Antibody variants against a Bacillota nucleotidyltransferase domain

A methionine, with its long, flexible, sulfur-bearing side chain, sits in a helical stretch of our target, a short way before the chain runs out into a loop. The target is a polymerase beta nucleotidyltransferase domain-containing protein from Bacillota, and the binder is an antibody Fv.

The target sequence: MIPFIEEIEDIKNQLIKLYNPSKIILFGSCAKGIAKKDSDIDLCVIGDYDNKKNRLMDMLINIESYRDIDFILYRETEWIKYIQDTATFASLINREGVVLYG

The starting design: VH: QVQLQQSGPRLVRPSQTLSLTCAISGDSLSFIRIYWSWIRQSPSRGLEWLGRTDARNPSNNEYAVSVKSRITVNPDTSRNQFTLQLNSVTPEDTALYYCARGKEHLRAITLLYWGQGTLVTVSS VL: QSALTQPASVSGSPGQSITISCTGTSSDVDLISKITWYQQHPDKAPKVLLYYVEKRRSGVSSRFSGSKSGNTASLTISGLQAEDQADYHCSSTDSNLRVVFGGGTKLTVL

Backbone model:
Amino acid sequence: MIPFIEEIEDIKNQLIKLYNPSKIILFGSCAKGIAKKDSDIDLCVIGDYDNKKNRLMDMLINIESYRDIDFILYRETEWIKYIQDTATFASLINREGVVLYG
Amino acid sequence: QVQLQQSGPRLVRPSQTLSLTCAISGDSLSFIRIYWSWIRQSPSRGLEWLGRTDARNPSNNEYAVSVKSRITVNPDTSRNQFTLQLNSVTPEDTALYYCARGKEHLRAITLLYWGQGTLVTVSS
Amino acid sequence: QSALTQPASVSGSPGQSITISCTGTSSDVDLISKITWYQQHPDKAPKVLLYYVEKRRSGVSSRFSGSKSGNTASLTISGLQAEDQADYHCSSTDSNLRVVFGGGTKLTVL
Repeated sequence: MIPFIEEIEDIKNQLIKLYNPSKIILFGSCAKGIAKKDSDIDLCVIGDYDNKKNRLMDMLINIESYRDIDFILYRETEWIKYIQDTATFASLINREGVVLYG
Repeated sequence: QVQLQQSGPRLVRPSQTLSLTCAISGDSLSFIRIYWSWIRQSPSRGLEWLGRTDARNPSNNEYAVSVKSRITVNPDTSRNQFTLQLNSVTPEDTALYYCARGKEHLRAITLLYWGQGTLVTVSS
Repeated sequence: QSALTQPASVSGSPGQSITISCTGTSSDVDLISKITWYQQHPDKAPKVLLYYVEKRRSGVSSRFSGSKSGNTASLTISGLQAEDQADYHCSSTDSNLRVVFGGGTKLTVL
């Protein structure tokens, strides 16, 4: 059972509305079902953007939540490349994460 | 859509308490890293931040040094609003008062949403 | 006295570029790195243009850009237009998460 599912769904909907990503993956303690009361929500967001740092800052300013969110961003081409290499963090997210969208 | 609607008296006599309310719609008072602020503006002082509340932890409230002895900002989560009380006002407190929603990230606060403003006159 | 100093007024003609400065003290840690710029038209609340010195708020024209050097942040408006006539405020956040405003700059478009 995924903890905080109503909040995670709301965050997902905000991301879709504002940024039109191609994929959103929940990872970390929430995805493993071992989250504690004060755990962060860890989200991997795949989509287009011009500058990763600027997109990340915009997401942190505009996405509203009751708890902290850790975002990891990939372009689609990066994602496809990196998940083929078992040593990357992207491949770990791909194996252990829960796809929320895409 | 986040909206901040201000209410309160527009005329206050010297030595009385100025009280203003900011009601929030389309948002939760208790989102993380949100600081609910009061700002005032006058021709002589420009924009002046007065103080803020963190509705999740009001013990972290902060106030501008210039008004710290006279100001209180209180959240009211049950009514989704927050208030300003400024005691012992003088004509120098005459200003346009704004409430605003600030979002904190990396130790910077950006005031993204503002109320409509309330012109408060302090005069006998 | 504000910890952030702005010129009282600046002016420019349509199509020109203008720059508004916001200067802190050399001893203020990170105030200038966290600058937010607000635009305020008459009888309206301020609106965010830029935050973190250079990051444009979604929907803000690319004619607005920001930079910093030393203890000074700068807002540059290129291709000046009549609707840019407004007051401009810089703001930052201190170590106690208190907000500080500059004195404001009135921009006149000639």

Binder residues are marked VH or VL and numbered sequentially along each chain, not by an antibody scheme. Each variant is made from the best design so far, the incumbent, and compared with it. Every structure and every effect on binding comes from a prediction model's view of the interface, not from measurement.

Q: We begin in CDR-H1, where VH I32D exchanges a branched hydrocarbon for a short acid. What does that do?

A: Computed binding goes down, and the starting design remains the incumbent. Neither version is placed on the target with any certainty, so contacts cannot tell us why. The cost might lie in the lost nonpolar surface, the added charge, or both.

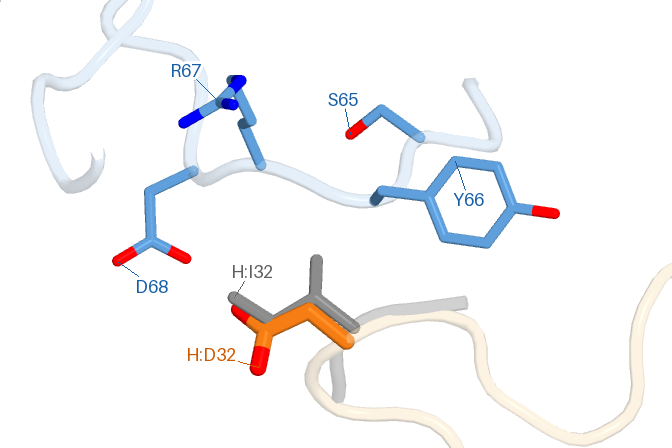
VH I32D, with the old side chain in gray, the new one in orange, and target S65, Y66, R67 and D68 in blue. The close-ups each come from a single predicted structure, whose polar contacts are dashed; the text goes by what most predictions agree on, which may be fewer bonds.

Q: Next door, VH F31T puts a small, hydroxyl-bearing side chain in place of an aromatic ring. Which way does the prediction move?

A: This variant is predicted to bind worse, so the phenylalanine stays. The ring may offer a surface that threonine cannot, but there is no trustworthy pose against which to check that idea.

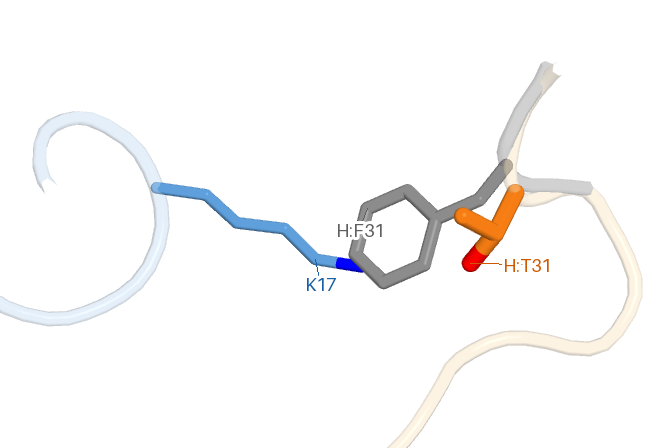
VH F31T with target K17, the old binder laid onto the new pose.

Q: What about VH K103L, which takes a positive charge out of CDR-H3 and leaves a shorter, purely nonpolar side chain?

A: The replacement is expected to hurt, and the lysine is retained. With the antibody's position uncertain both before and after, we cannot tie the loss to any particular target residue.

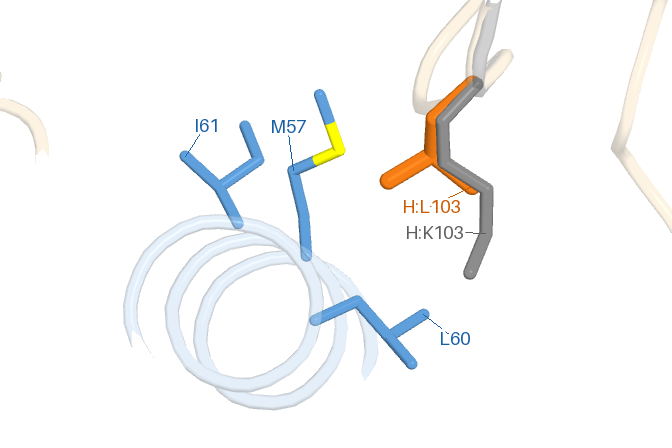
VH K103L with target M57, L60 and I61, the old binder laid onto the new pose.

Q: Back in CDR-H1, VH I32Y offers a large, uncharged ring. How does tyrosine compare with isoleucine?

A: Predicted binding is weaker, and the incumbent is unchanged. Again the docking is too doubtful to interpret. Since both a small acid and a large aromatic fall short, a reasonable inference is that this position prefers a medium-sized aliphatic side chain.

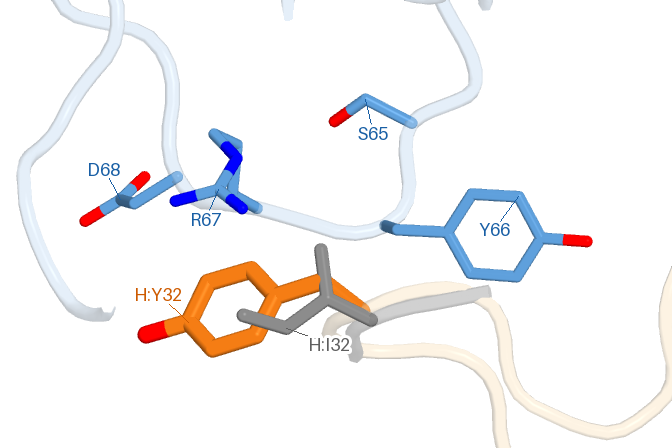
VH I32Y with target S65, Y66, R67 and D68.

Q: Over in CDR-L2, VL R57Y trades a long, positively charged side chain for a phenol ring. What would you expect?

A: The variant is predicted to bind better and becomes the incumbent. The antibody now takes up a credible position, with VL Y57 just grazing target N62. So light a contact hardly explains the gain. Removing the flexible, charged arginine may matter as much as adding the ring, and this comparison cannot separate the two.

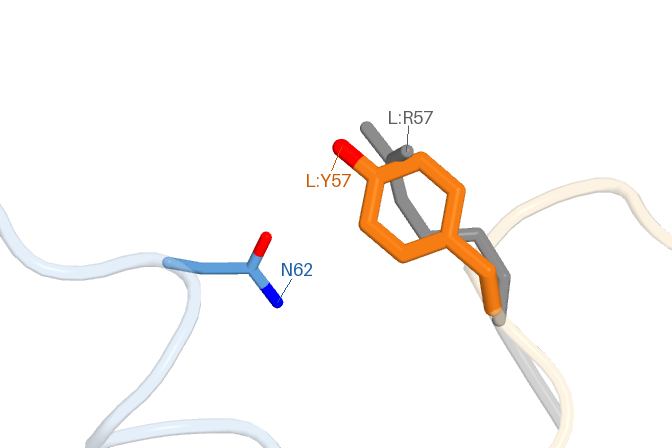
VL R57Y with target N62.

Q: In the same loop, VL K55F replaces lysine with phenylalanine. How does the design respond?

A: Computed binding goes up, and the replacement is carried forward alongside VL R57Y. The lysine only brushes target N54 and D58, whereas the phenylalanine lies against K53, N54 and M57 on the target helix. Charged and polar residues still have carbon atoms in their stems, and together with the methionine these plausibly make a good bed for a ring. That seems to be worth more than a lysine loosely placed near an aspartate.

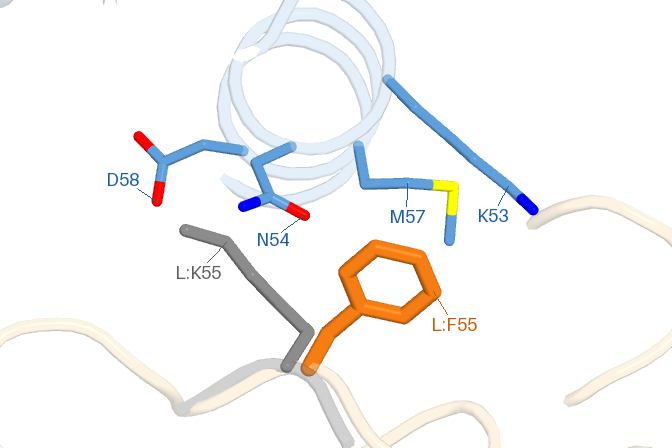
VL K55F with target K53, N54, M57 and D58.

Q: VH S30D turns a small neutral residue in CDR-H1 into a negatively charged one. Does it matter?

A: Predicted binding is about the same, and the incumbent keeps its serine. That serine rests against target Y66 in the loop, while the aspartate makes only glancing contact with it. Loosening this contact apparently costs little.

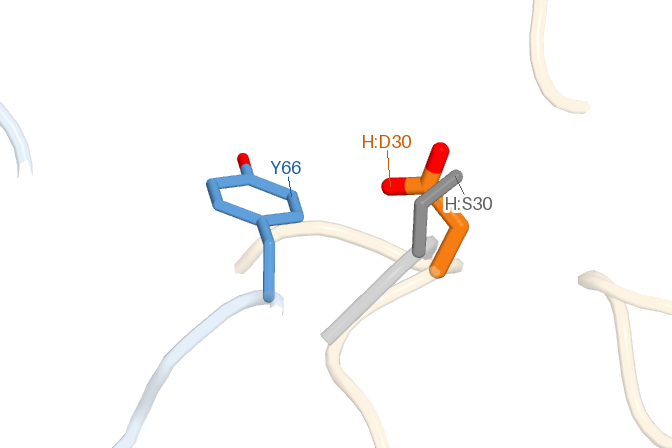
VH S30D with target Y66.

Q: VL F55W enlarges the CDR-L2 phenyl ring to an indole. What follows?

A: It is expected to hurt, so VL F55 stays. Tryptophan lies against the same target residues, K53, N54 and M57, and the contacts alone do not explain the difference. Perhaps the wider ring fits the patch less comfortably. Of lysine, phenylalanine and tryptophan, the predictions prefer the compact aromatic.

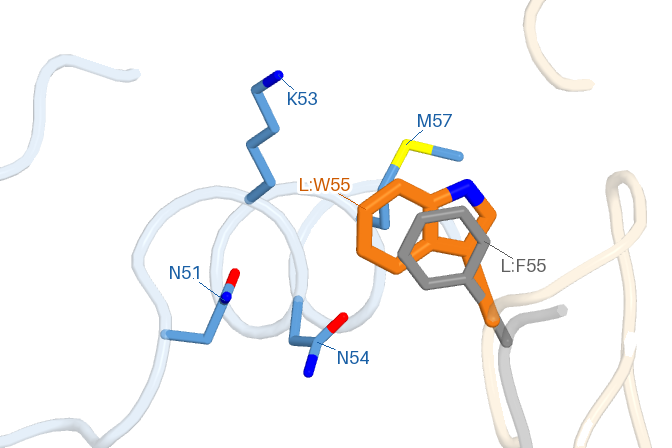
VL F55W with target N51, K53, N54 and M57.

Q: In CDR-H3, VH H105V swaps a polar ring for a small, branched hydrocarbon. What is the effect?

A: Predicted binding is far stronger, and this variant is the new incumbent. Histidine sits against target L60 alone, but valine nestles among M57, L60 and I61. Elsewhere, VL Y57 now settles against target I61 as well.

Residues three or four apart share a face of a helix, so target M57, L60 and I61 form a continuous hydrophobic patch. Valine probably suits it because it fits closely and brings no polar ring nitrogens in need of partners. The new VL contact suggests that the surrounding interface also seats itself differently.

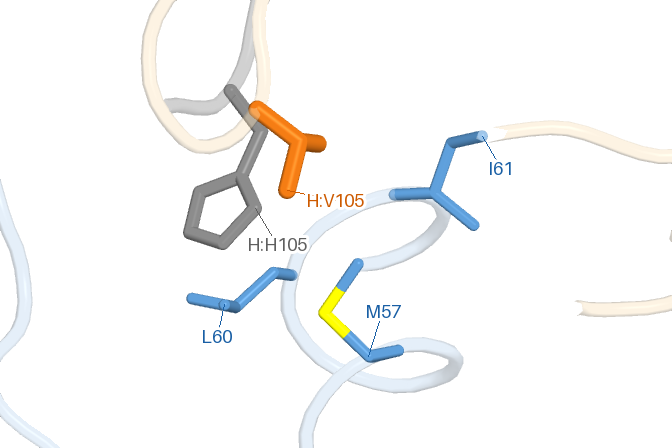
VH H105V with target M57, L60 and I61.

Q: With that valine in place, VH S30D comes up again. How does it fare in this setting?

A: Computed binding is essentially unchanged, and the serine stays. This time both serine and aspartate only skim target Y66. Farther off, VL Y51 gains a hydrogen bond to the backbone of target D58 and VL Y57 gains one to target N62, while VH I32 loses its contact with target D68. These shifts may offset each other or simply be minor. Extra hydrogen bonds in a model need not mean stronger predicted binding.

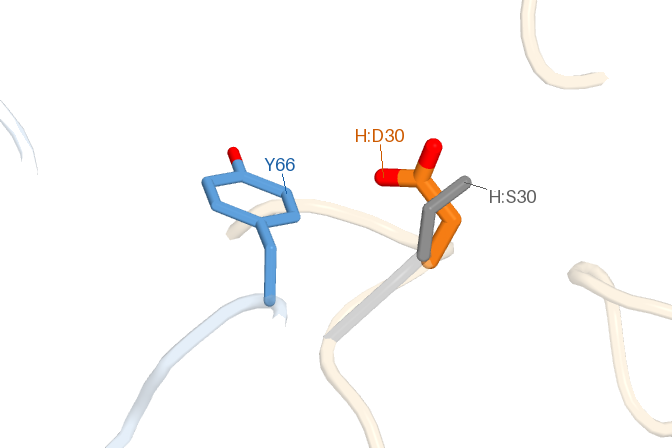
VH S30D beside target Y66.

Q: VH T110V keeps the shape of a CDR-H3 side chain but changes its hydroxyl to a methyl. What does the model make of that?

A: The variant is predicted to bind about equally well and is not carried forward. Either side chain lies against target I61, and a new contact between VH L106 and target L60 brings no clear benefit. The small branched shape that threonine and valine share may be what counts here.

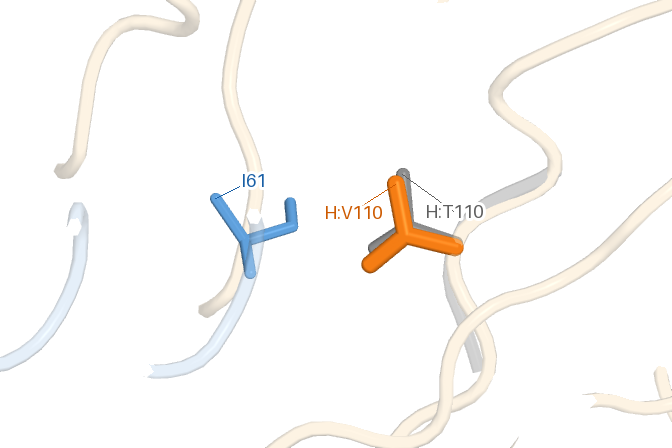
VH T110V with target I61.

Q: A little further along CDR-H3, VH L112Y replaces leucine with tyrosine. Where does that leave us?

A: Computed binding goes down, and the leucine is kept. Tyrosine still meets target I61, and VH K103 even gains a hydrogen bond to that residue's backbone. However, VH V105 and VH T110 both lose their hold on target I61, and VL Y51 loses its hydrogen bond to the backbone of target M57. The larger ring seems to keep its own contact at the expense of its neighbours, which is why we read the whole interface after a replacement.

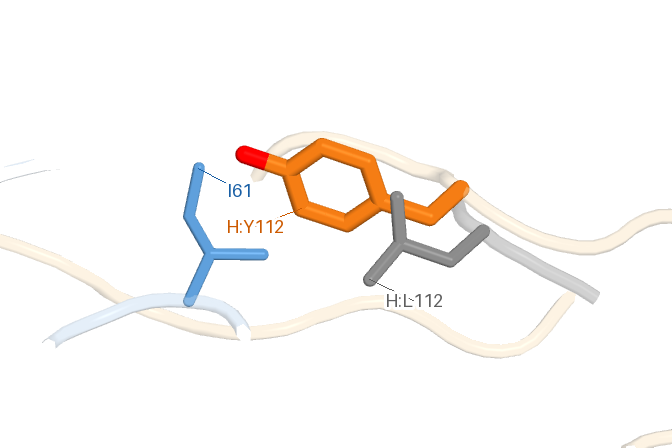
VH L112Y with target I61.

Q: VL Y51T falls in the framework, outside the CDRs, and keeps a hydroxyl while removing the ring. What happens?

A: Predicted binding is far weaker, so the incumbent stands. The tyrosine hydrogen-bonds to the backbone of target M57 and presses against M57 and I61. Threonine scarcely reaches I61. In addition, VH L106 comes away from target M57, and VH T110 from target I61. The ring probably both covers the hydrophobic patch and carries its hydroxyl out to the backbone, helping to seat CDR-H3 as it does so. A framework residue can be central to an interface.

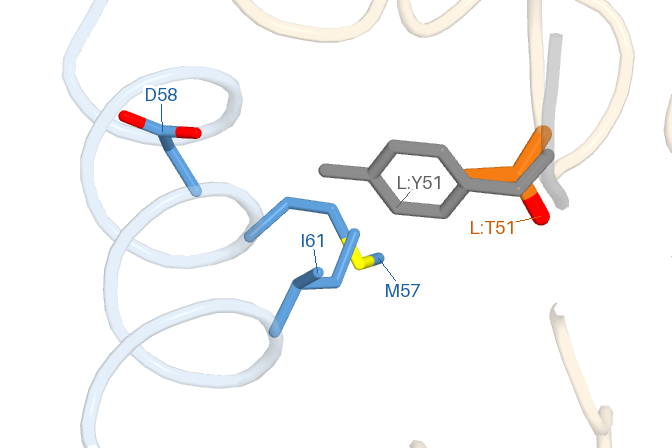
VL Y51T with target M57, D58 and I61.

Q: VH F31Y adds a hydroxyl to the phenylalanine in CDR-H1. How does that compare?

A: Computed binding holds level, and VH F31 remains. Both rings lie along target E64, S65 and Y66. Taken with the earlier loss for threonine, though that is on the starting design, this suggests that the ring is the useful part and the hydroxyl is merely tolerated.

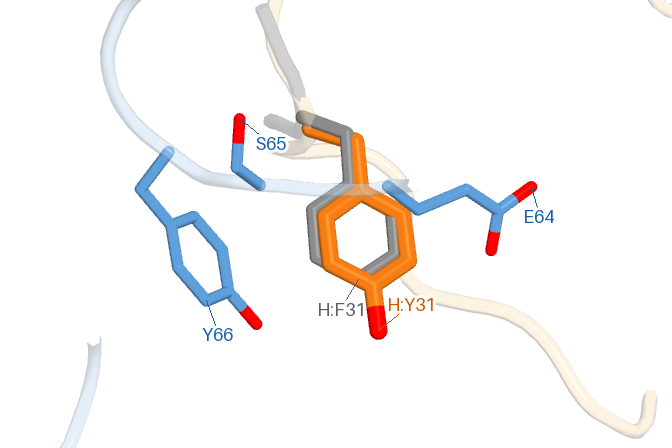
VH F31Y with target E64, S65 and Y66.

Q: What of VL Y52W, which exchanges one aromatic for a larger one in CDR-L2?

A: It is expected neither to help nor to hurt, and the tyrosine stays. Each ring leans on target M57. There appears to be room for an indole here, in contrast to VL position 55, but the added surface finds no new partner.

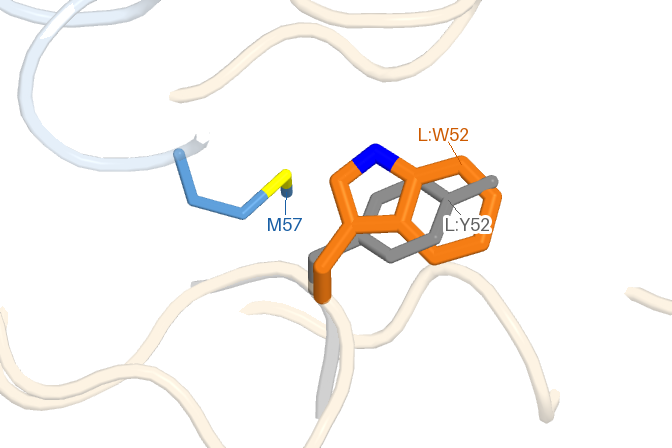
VL Y52W with target M57.

Q: VH K103W puts a broad, rigid aromatic where CDR-H3 has a slender lysine. What is your guess?

A: The variant is predicted to bind far worse and is set aside. In the incumbent, the lysine lies against target I61 and donates hydrogen bonds to the backbone of target L60 and I63. With tryptophan, the model can no longer place the antibody reliably.

Where a helix ends, backbone carbonyls are left without their usual partners, and a lysine amine is well suited to meet them. Neither tryptophan nor the leucine tried earlier has that charged tip, which could account for both losses.

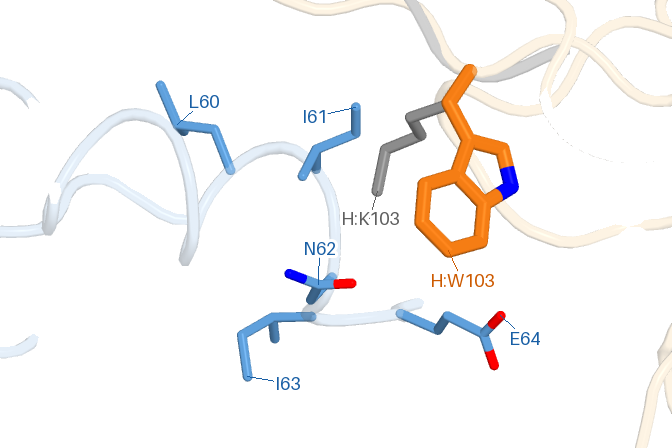
VH K103W with target L60, I61, N62, I63 and E64.

Q: In CDR-H2, VH R56N shortens a side chain and removes its charge. How does the prediction respond?

A: Predicted binding hardly moves, and the incumbent keeps its arginine. That arginine hydrogen-bonds to the backbone of target Y66, while asparagine has no consistent contact with the target. The bond seems dispensable, perhaps because water can readily take its place.

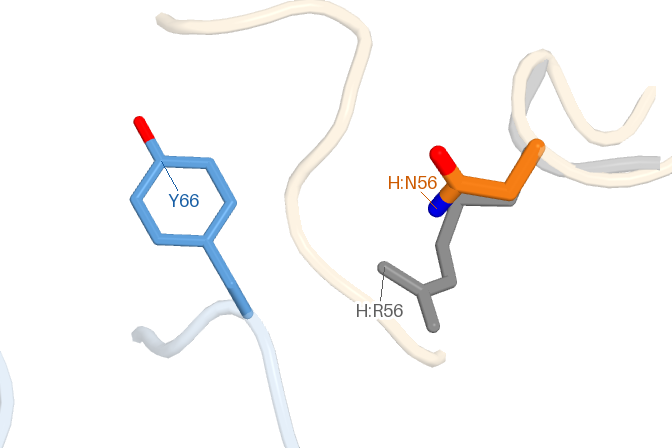
VH R56N with target Y66.

The best design overall carries VL R57Y, VL K55F and VH H105V. It is predicted to bind far better than the start, and its interface is modelled with confidence.

Its sequence: VH: QVQLQQSGPRLVRPSQTLSLTCAISGDSLSFIRIYWSWIRQSPSRGLEWLGRTDARNPSNNEYAVSVKSRITVNPDTSRNQFTLQLNSVTPEDTALYYCARGKEVLRAITLLYWGQGTLVTVSS VL: QSALTQPASVSGSPGQSITISCTGTSSDVDLISKITWYQQHPDKAPKVLLYYVEFRYSGVSSRFSGSKSGNTASLTISGLQAEDQADYHCSSTDSNLRVVFGGGTKLTVL

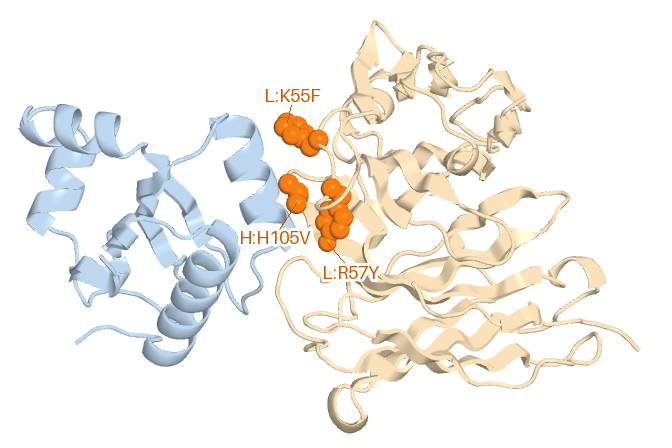
The whole final complex, with the target in pale blue, the binder in pale orange, and the side chains that differ from the start as orange spheres.

So what does this target want? The predictions favor close nonpolar cover of its helical patch, M57, L60 and I61. That means a small aliphatic at VH 105, leucine over tyrosine at VH 112, and threonine or valine at VH 110. From VL they favor aromatics: tyrosine at 51 for both packing and a backbone hydrogen bond, phenylalanine at 55, tyrosine over arginine at 57, and either tyrosine or tryptophan at 52. Where the helix ends, they favor lysine at VH 103 to engage the target backbone.

Along the target loop, the preference is for a ring at VH 31 and isoleucine at VH 32, which in the final model lies against target Y66, R67 and D68 and pairs its backbone with that of S65. Salt bridges join VH R33 to target D68 and VH R101 to target E64, while VH D27 puts a like charge near E64, but no variant tests these. VH 30 and VH 56 seem indifferent to the replacements tried.

The predictions count against shrinking VL Y51 or VH F31 to threonine, giving up VH K103 for a hydrophobic residue, and fitting larger rings at VL 55 or VH 112. They favor side chains sized to the helical patch, with polar groups kept where they reach its backbone.